# Editing a nanobody against the antitoxin HigA

The target is the HTH-type transcriptional regulator / antitoxin HigA: MSELVKQAIKHWPFVSPLLCKPKTESDYDVLAQALDELLDLIGEDESNPLMSLVDIIGDWIEAYDLEHWPMPGDGA

The starting nanobody, numbered sequentially along its chain: EVQLVESGGGLVQPGRSLTLSCAASGFPLRISPTGWYRQAPGKQRELVAAIYYRRTEYADSVKGRFTISRDNAKNSIYLQMNSLRPEDTALYYCAAKPGAGEPLYWGQGTQVTVSS

Modelled complex:
């Protein structure tokens, strides 16, 4: 078993309750607020290890927006 | 409260450039979907450009000429309009969706007139 898989088995039970793709509007609102807070915490420090978490949550927020609330076209 | 205030409109000659600004407050601009719309006399309001967290989208009629951007430090979004044409003449609106279940919010509009 690779070291990566060993570490994942050890740590994932603590992470997975906190970090899942949004399925509901409530999930989205929680993640959107977390993203905003992480961006404030990191500031301009792009070397912060939390940047990878920002990238993940950011991608999820963007995908949810495009799927559920695309900016309306004509006749809006 | 959510506020959007447009500025930068004016009268310009065809082929020239203009930059519109939208000052936003009351919501997290860097995350929320926002965009620029326009409405010419006698026509429906149409989406010109949208910006999501990091993705941008444009109407076909403005692709390659207009650029939407965001300055999170100034809590503002911009529309850089290059190679302007008379058919770009319209009232331009900034719009945003501050959160799930929220309606789309609108600014007051800023007039752009392209004429010789």
């Amino acid at each position: 078993m690779s070291e990566l898989v060993k570490q994942a088995i050890k740590h994932w039970p603590f992470v997975s309750p906190l970090l899942c793709k949004p399925k509901t509007e409530s999930d989205y609102d929680v993640l959107a607020q977390a993203l905003d807070e992480l961006l404030d915490l990191i500031g301009e420090d792009e070397s912060n290890p939390l940047m990878s978490l920002v990238d993940i949550i950011g991608d999820w927020i963007e995908a949810y927006d495009l799927e559920h609330w695309p900016m309306p076209g004509d006749g809006a | 409260e959510v506020q959007l205030v447009e500025s930068g409109g004016g009268l310009v000659q065809p082929g020239r450039s203009l930059t519109l600004s939208c000052a936003a407050s009351g919501f997290p601009l860097r995350i929320s979907p926002t965009g620029w719309y326009r409405q010419a006399p006698g026509k429906q309001r149409e989406l010109v450009a949208a910006i999501y967290y990091r993705r941008t989208e444009y109407a076909d009629s403005v692709k390659g000429r207009f650029t939407i951007s965001r300055d999170n430090a100034k809590n503002s979004i911009y529309l850089q309009m290059n190679s302007l044409r008379p058919e770009d003449t319209a009232l331009y609106y900034c719009a945003a969706k501050p959160g799930a279940g929220e309606p789309l919010y609108w600014g007051q509009g800023t007039q752009v007139t392209v004429s010789s």

Every structure and outcome here reflects a computed view of the interface, not a lab measurement.

## Step 1: tyrosine 53 to phenylalanine

Q: The binder's Tyr53, in CDR2, rests against HigA's Leu35 and Gly58. How does changing it to phenylalanine affect binding strength?

A: Predicted binding strength increases, and the edit is kept. Phe53 holds the same contacts, while neighbouring Tyr52 gains one with HigA's Glu62. This nonpolar patch probably suits a ring without a hydroxyl.

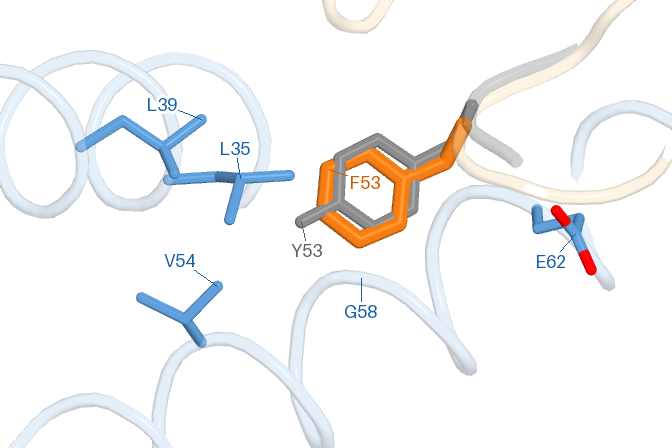
Tyrosine 53 to phenylalanine near HigA's Leu35 and Gly58, with the old side chain gray, the new one orange and target residues blue. Here and below, any dashes link polar atoms that lie close in one sampled model; the text goes by what most predictions agree on, which may be fewer bonds.

## Step 2: alanine 50 to leucine, lysine 97 to valine

Q: Ala50 in CDR2 grazes HigA's Met71, and Lys97 in CDR3 lies against HigA's Trp69. With leucine and valine in their places, does the binder gain or lose affinity?

A: It loses predicted affinity, so both edits are dropped. Leu50 meets Met71 more fully and Val97 still touches Trp69. The contacts don't explain the loss, and either edit could be responsible.

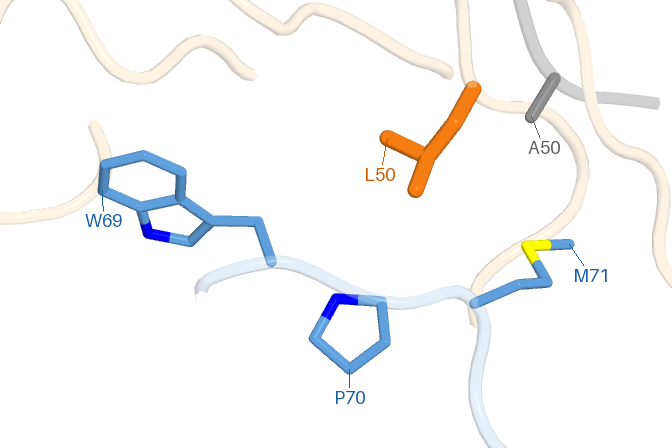
Alanine 50 to leucine, beside HigA's Trp69, Pro70 and Met71.

## Step 3: proline 33 to phenylalanine, alanine 95 to leucine

Q: Pro33 in CDR1 touches HigA's Asp65 and Trp69, while Ala95 in CDR3 has no lasting target contact. Is a variant with Phe33 and Leu95 a stronger binder than the running best?

A: No, it is predicted to be weaker and is set aside. Phe33 keeps both partners and adds a backbone hydrogen bond to Asp65, while Leu95 stays off the target. Lost loop rigidity or crowding within the nanobody might outweigh that bond.

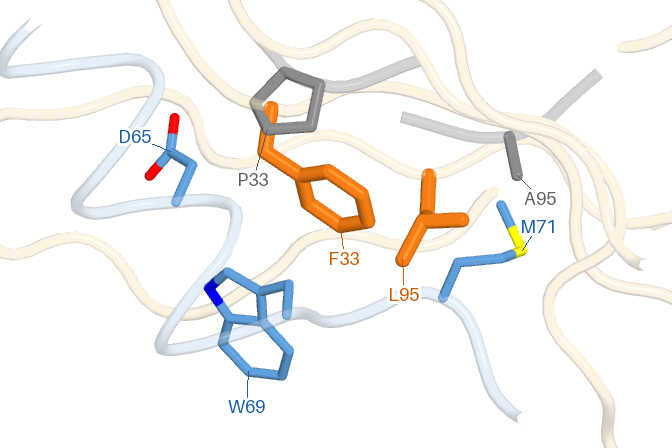
Proline 33 to phenylalanine and alanine 95 to leucine, with HigA's Asp65, Trp69 and Met71.

## Step 4: tyrosine 52 to leucine

Q: Tyr52 in CDR2 lies across HigA's Glu62, Asp65 and Leu66. What does leucine here do to binding strength?

A: Computed binding strength decreases, so tyrosine stays. Leu52 reaches Asp65 and Leu66 but not Glu62, and nearby contacts rearrange. A branched side chain probably covers this surface less well than a flat ring.

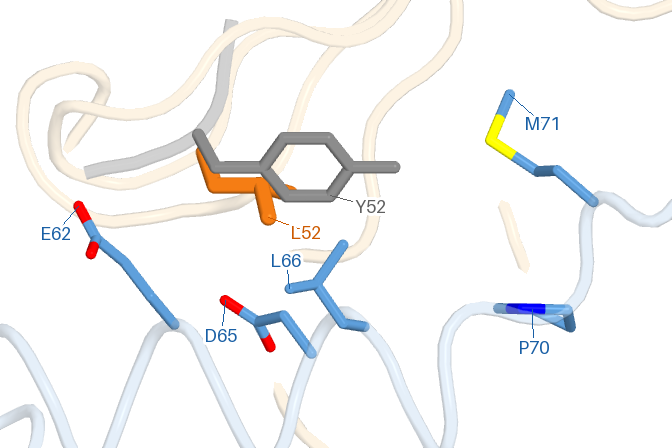
Tyrosine 52 to leucine, facing HigA's Glu62, Asp65 and Leu66.

## Step 5: alanine 100 to valine, leucine 104 to aspartate

Q: In CDR3, Ala100 touches HigA's Glu25 and Tyr28, and Leu104 currently has no consistent target partner. Is affinity gained or lost with Val100 and Asp104?

A: The modelled variant loses affinity and is discarded. Neither position changes partners, so the contacts offer no explanation. An extra negative charge near this acidic target may hurt, but valine could also be the cause.

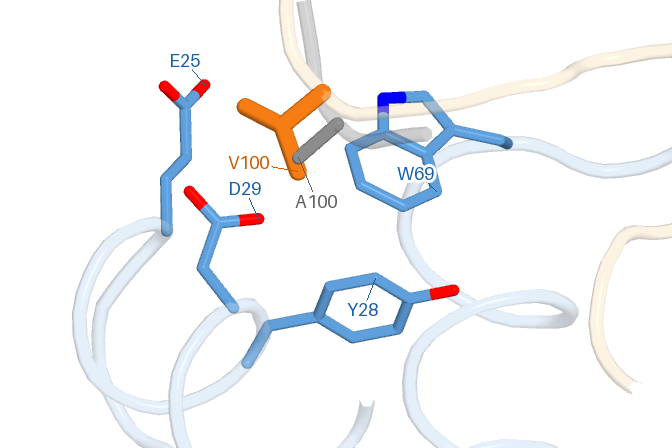
Alanine 100 to valine, near HigA's Glu25 and Tyr28.

## Step 6: alanine 100 to arginine

Q: The binder's Ala100 again starts against HigA's Glu25 and Tyr28. Does arginine here make a stronger binder than the running best?

A: No, the two are predicted to be about equivalent, and alanine stays. Arg100 forms salt bridges with HigA's Glu25 and Asp29 and reaches its Trp69. The cost of ordering and dehydrating a long, charged side chain may cancel those gains.

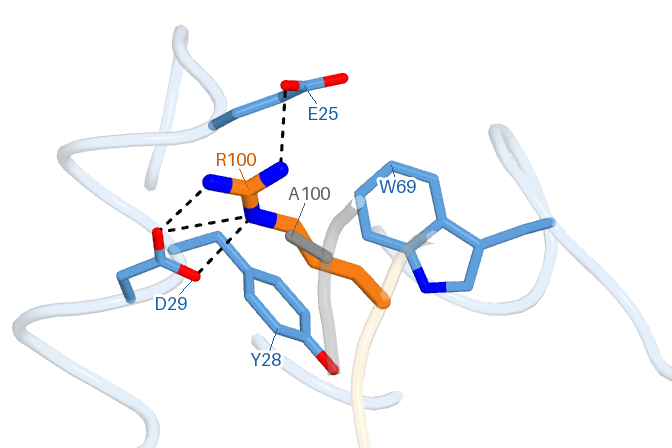
Alanine 100 to arginine, among HigA's Glu25, Tyr28, Asp29 and Trp69.

## Step 7: threonine 34 to serine

Q: Thr34 in CDR1 makes no persistent contact with HigA. What is the impact of serine on binding strength?

A: Predicted binding strength increases, and Ser34 joins the running best. It just brushes HigA's Met71, while the binder's framework residue Leu47 now meets HigA's Gly73. Removing a methyl group may let the surrounding residues settle more comfortably.

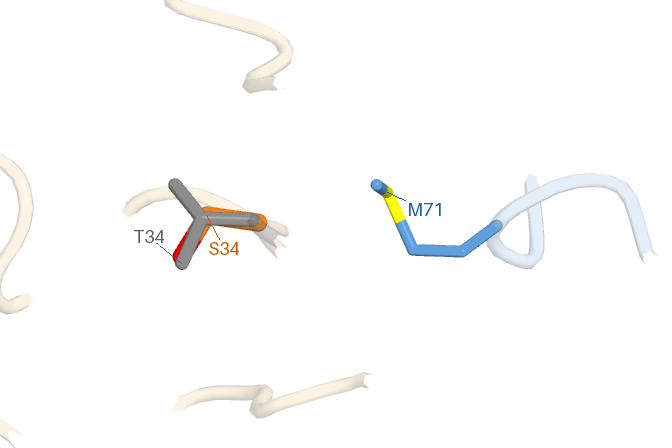
Threonine 34 to serine, beside HigA's Met71.

## Step 8: tyrosine 52 to leucine, alongside Ser34

Q: The binder's Tyr52 now touches HigA's Glu62, Asp65, Leu66, Pro70 and Met71, and hydrogen bonds to the Met71 backbone. Does leucine gain or lose affinity in this setting?

A: It loses a great deal of predicted affinity and is rejected. Leu52 retains only Asp65 and Leu66, and the binder's Tyr37 loses its hydrogen bond to HigA's Pro72. The penalty may exceed that in step 4 because tyrosine now ties a target helix to the following loop.

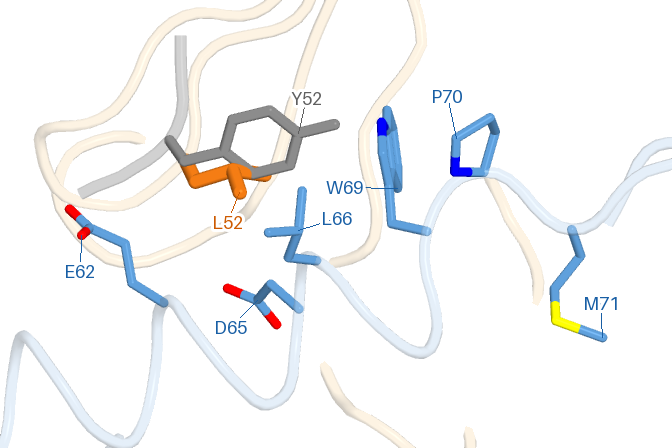
Tyrosine 52 to leucine, with HigA's Glu62, Asp65, Leu66, Pro70 and Met71.

## Step 9: phenylalanine 53 to glutamate

Q: The binder's Phe53 covers HigA's Leu35 and Gly58. Is the glutamate variant stronger than the running best?

A: No, it is expected to bind more weakly, so Phe53 remains. Glu53 leaves that patch for HigA's Ile61 and Glu62, bringing its charge close to Glu62 and Asp65 on the target. Repulsion and lost nonpolar contact likely outweigh a new backbone hydrogen bond.

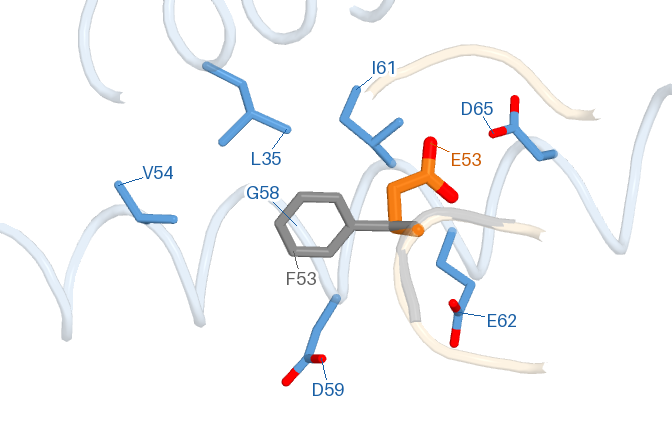
Phenylalanine 53 to glutamate, near HigA's Leu35, Gly58, Glu62 and Asp65.

## Step 10: serine 32 to tyrosine, glycine 101 to asparagine

Q: Neither Ser32 in CDR1 nor Gly101 in CDR3 reliably touches HigA. How do Tyr32 and Asn101 together affect binding strength?

A: Computed binding strength increases, and both are carried forward. Tyr32 settles against HigA's Tyr28 and Ala32, Asn101 skims its Glu25, and the binder's Ala100 gains a backbone hydrogen bond to HigA's Asp29. The ring plausibly covers unused helix surface, though this step cannot separate the edits.

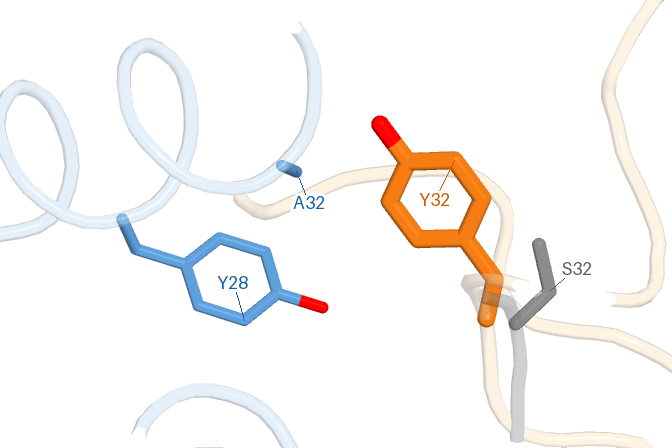
Serine 32 to tyrosine, beside HigA's Tyr28 and Ala32.

## Step 11: arginine 30 to valine, asparagine 101 to alanine

Q: Arg30 in CDR1 forms salt bridges with HigA's Asp36 and Asp40, bonds to the Asp36 backbone and touches Leu39. The binder's Asn101 skims HigA's Glu25. Do Val30 and Ala101 bring a gain or loss of affinity?

A: Neither; predicted affinity is about unchanged, and the running best stands. Val30 keeps only Leu39, and Ala101 leaves the target. Unless the edits offset each other, those salt bridges add little, and Tyr32 is the likelier source of the previous gain.

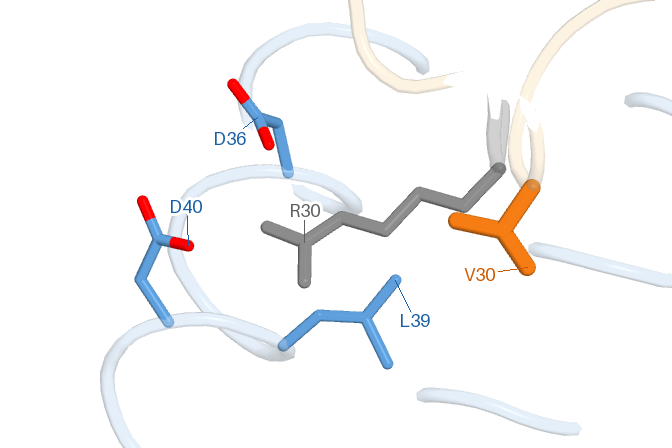
Arginine 30 to valine, facing HigA's Asp36, Leu39 and Asp40.

## Step 12: alanine 100 to tryptophan

Q: The binder's Ala100 now sits among HigA's Glu25, Tyr28 and Trp69, with its backbone bonded to Asp29. Is a tryptophan variant stronger than the running best?

A: No, it is modelled as weaker and is not kept. Trp100 adds HigA's Thr24 and Tyr64 but gives up Trp69 and the Asp29 bond. The rigid ring may displace the loop where flexible arginine could adapt.

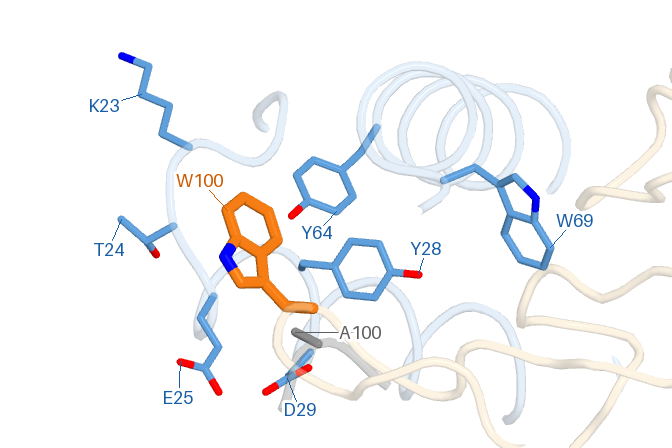
Alanine 100 to tryptophan, with HigA's Thr24, Glu25, Tyr28, Asp29, Tyr64 and Trp69.

## Step 13: arginine 54 to tyrosine

Q: Arg54 in CDR2 pairs its charge with HigA's Asp55 and Asp59, and its backbone bonds to Glu62. What happens to binding strength with tyrosine?

A: Predicted binding strength is essentially unaffected, so arginine stays. Tyr54 hydrogen bonds to Asp55, leans on HigA's Gly58 and Asp59, and preserves the backbone bond. These contacts apparently make up for the salt bridges.

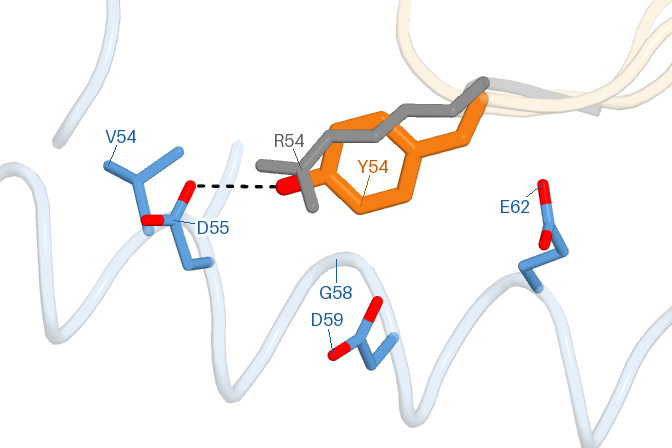
Arginine 54 to tyrosine, near HigA's Asp55, Gly58, Asp59 and Glu62.

## Step 14: serine 34 to valine

Q: The binder's Ser34 makes only glancing contact with HigA's Met71. Does the valine variant gain or lose affinity?

A: It loses computed affinity, and serine is retained. Val34 touches Met71 just as lightly, so target contacts don't account for the difference. Valine and threonine both branch next to the backbone and both trail serine, suggesting that space is tight.

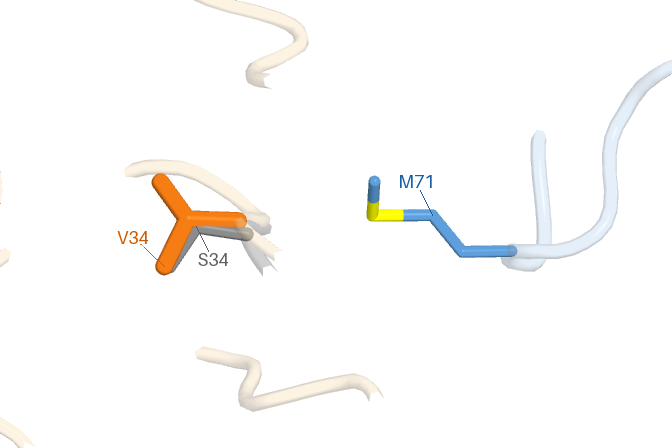
Serine 34 to valine, beside HigA's Met71.

## Step 15: arginine 30 to lysine, alanine 50 to methionine

Q: The binder's Arg30 engages HigA's Asp36, Leu39 and Asp40, while its Ala50 now rests on HigA's Met71. Is a variant with Lys30 and Met50 stronger than the running best?

A: No, it is predicted to be far weaker, and both edits are dropped. Lys30 keeps the salt bridges but not the backbone bond. Met50 touches HigA's Trp69 and Met71, while the binder's Tyr37 loses Met71. Since position 30 appears to tolerate valine, crowding at 50 is the likelier cause, though it is not isolated.

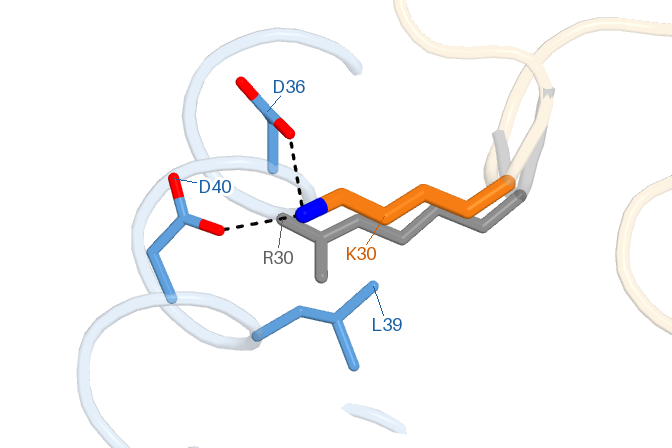
Arginine 30 to lysine, facing HigA's Asp36, Leu39 and Asp40.

## Step 16: tyrosine 52 to phenylalanine

Q: The binder's Tyr52 spans HigA's Glu62, Asp65, Leu66, Pro70 and Met71, bonding to the Met71 backbone. How does phenylalanine change binding strength?

A: Modelled binding strength is about the same, and tyrosine stays. Phe52 keeps the helix contacts and trades Pro70 and Met71 for HigA's Trp69, while the binder's Tyr37 finds new hydrogen bonds. Given the leucine results, the ring seems to matter more than its hydroxyl.

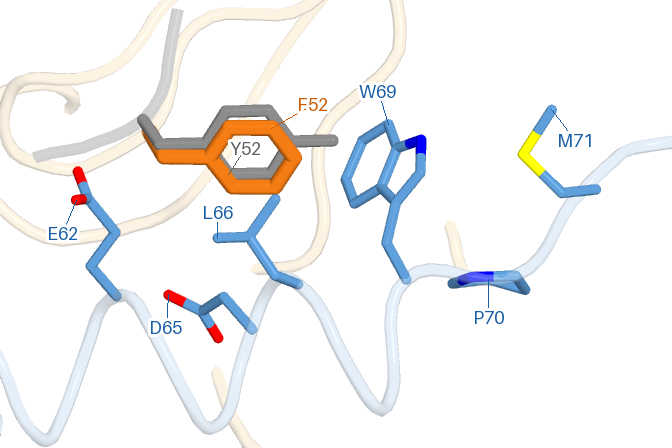
Tyrosine 52 to phenylalanine, with HigA's Glu62, Asp65, Leu66, Trp69 and Met71.

## The overall best design

The design from step 10 is predicted to bind far better than the start. It carries serine 32 to tyrosine, threonine 34 to serine, tyrosine 53 to phenylalanine and glycine 101 to asparagine.

Final sequence: EVQLVESGGGLVQPGRSLTLSCAASGFPLRIYPSGWYRQAPGKQRELVAAIYFRRTEYADSVKGRFTISRDNAKNSIYLQMNSLRPEDTALYYCAAKPGANEPLYWGQGTQVTVSS

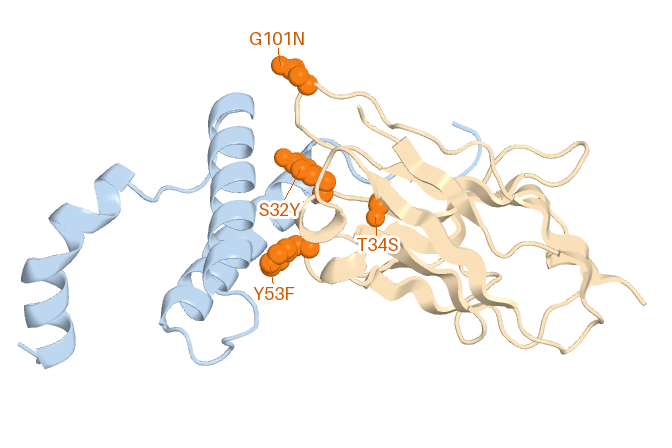
The final complex, with HigA pale blue, the binder pale orange and side chains that differ from the start as orange spheres.

## What HigA wants from a binder

Although the site is acidic, the predictions mainly favor well-placed aromatic rings. Binder position 52 does well with tyrosine or phenylalanine across HigA's Glu62, Asp65 and Leu66. Position 53 prefers phenylalanine over the target's Leu35 and Gly58, and tyrosine at 32 probably helps against its Tyr28 and Ala32.

Small side chains are favored near HigA's Met71: serine at binder position 34 and, judging only from paired edits, alanine at 50. Alanine also suffices at 100. Salt bridges look negotiable, since adding them at 100 or giving them up at 30 or 54 leaves predicted binding about level.

The predictions argue against leucine at 52, glutamate at 53, branching at 34 and tryptophan at 100. Replacing the binder's Pro33, Ala95, Lys97 or Leu104 also deserves caution, though each is tested only alongside another edit.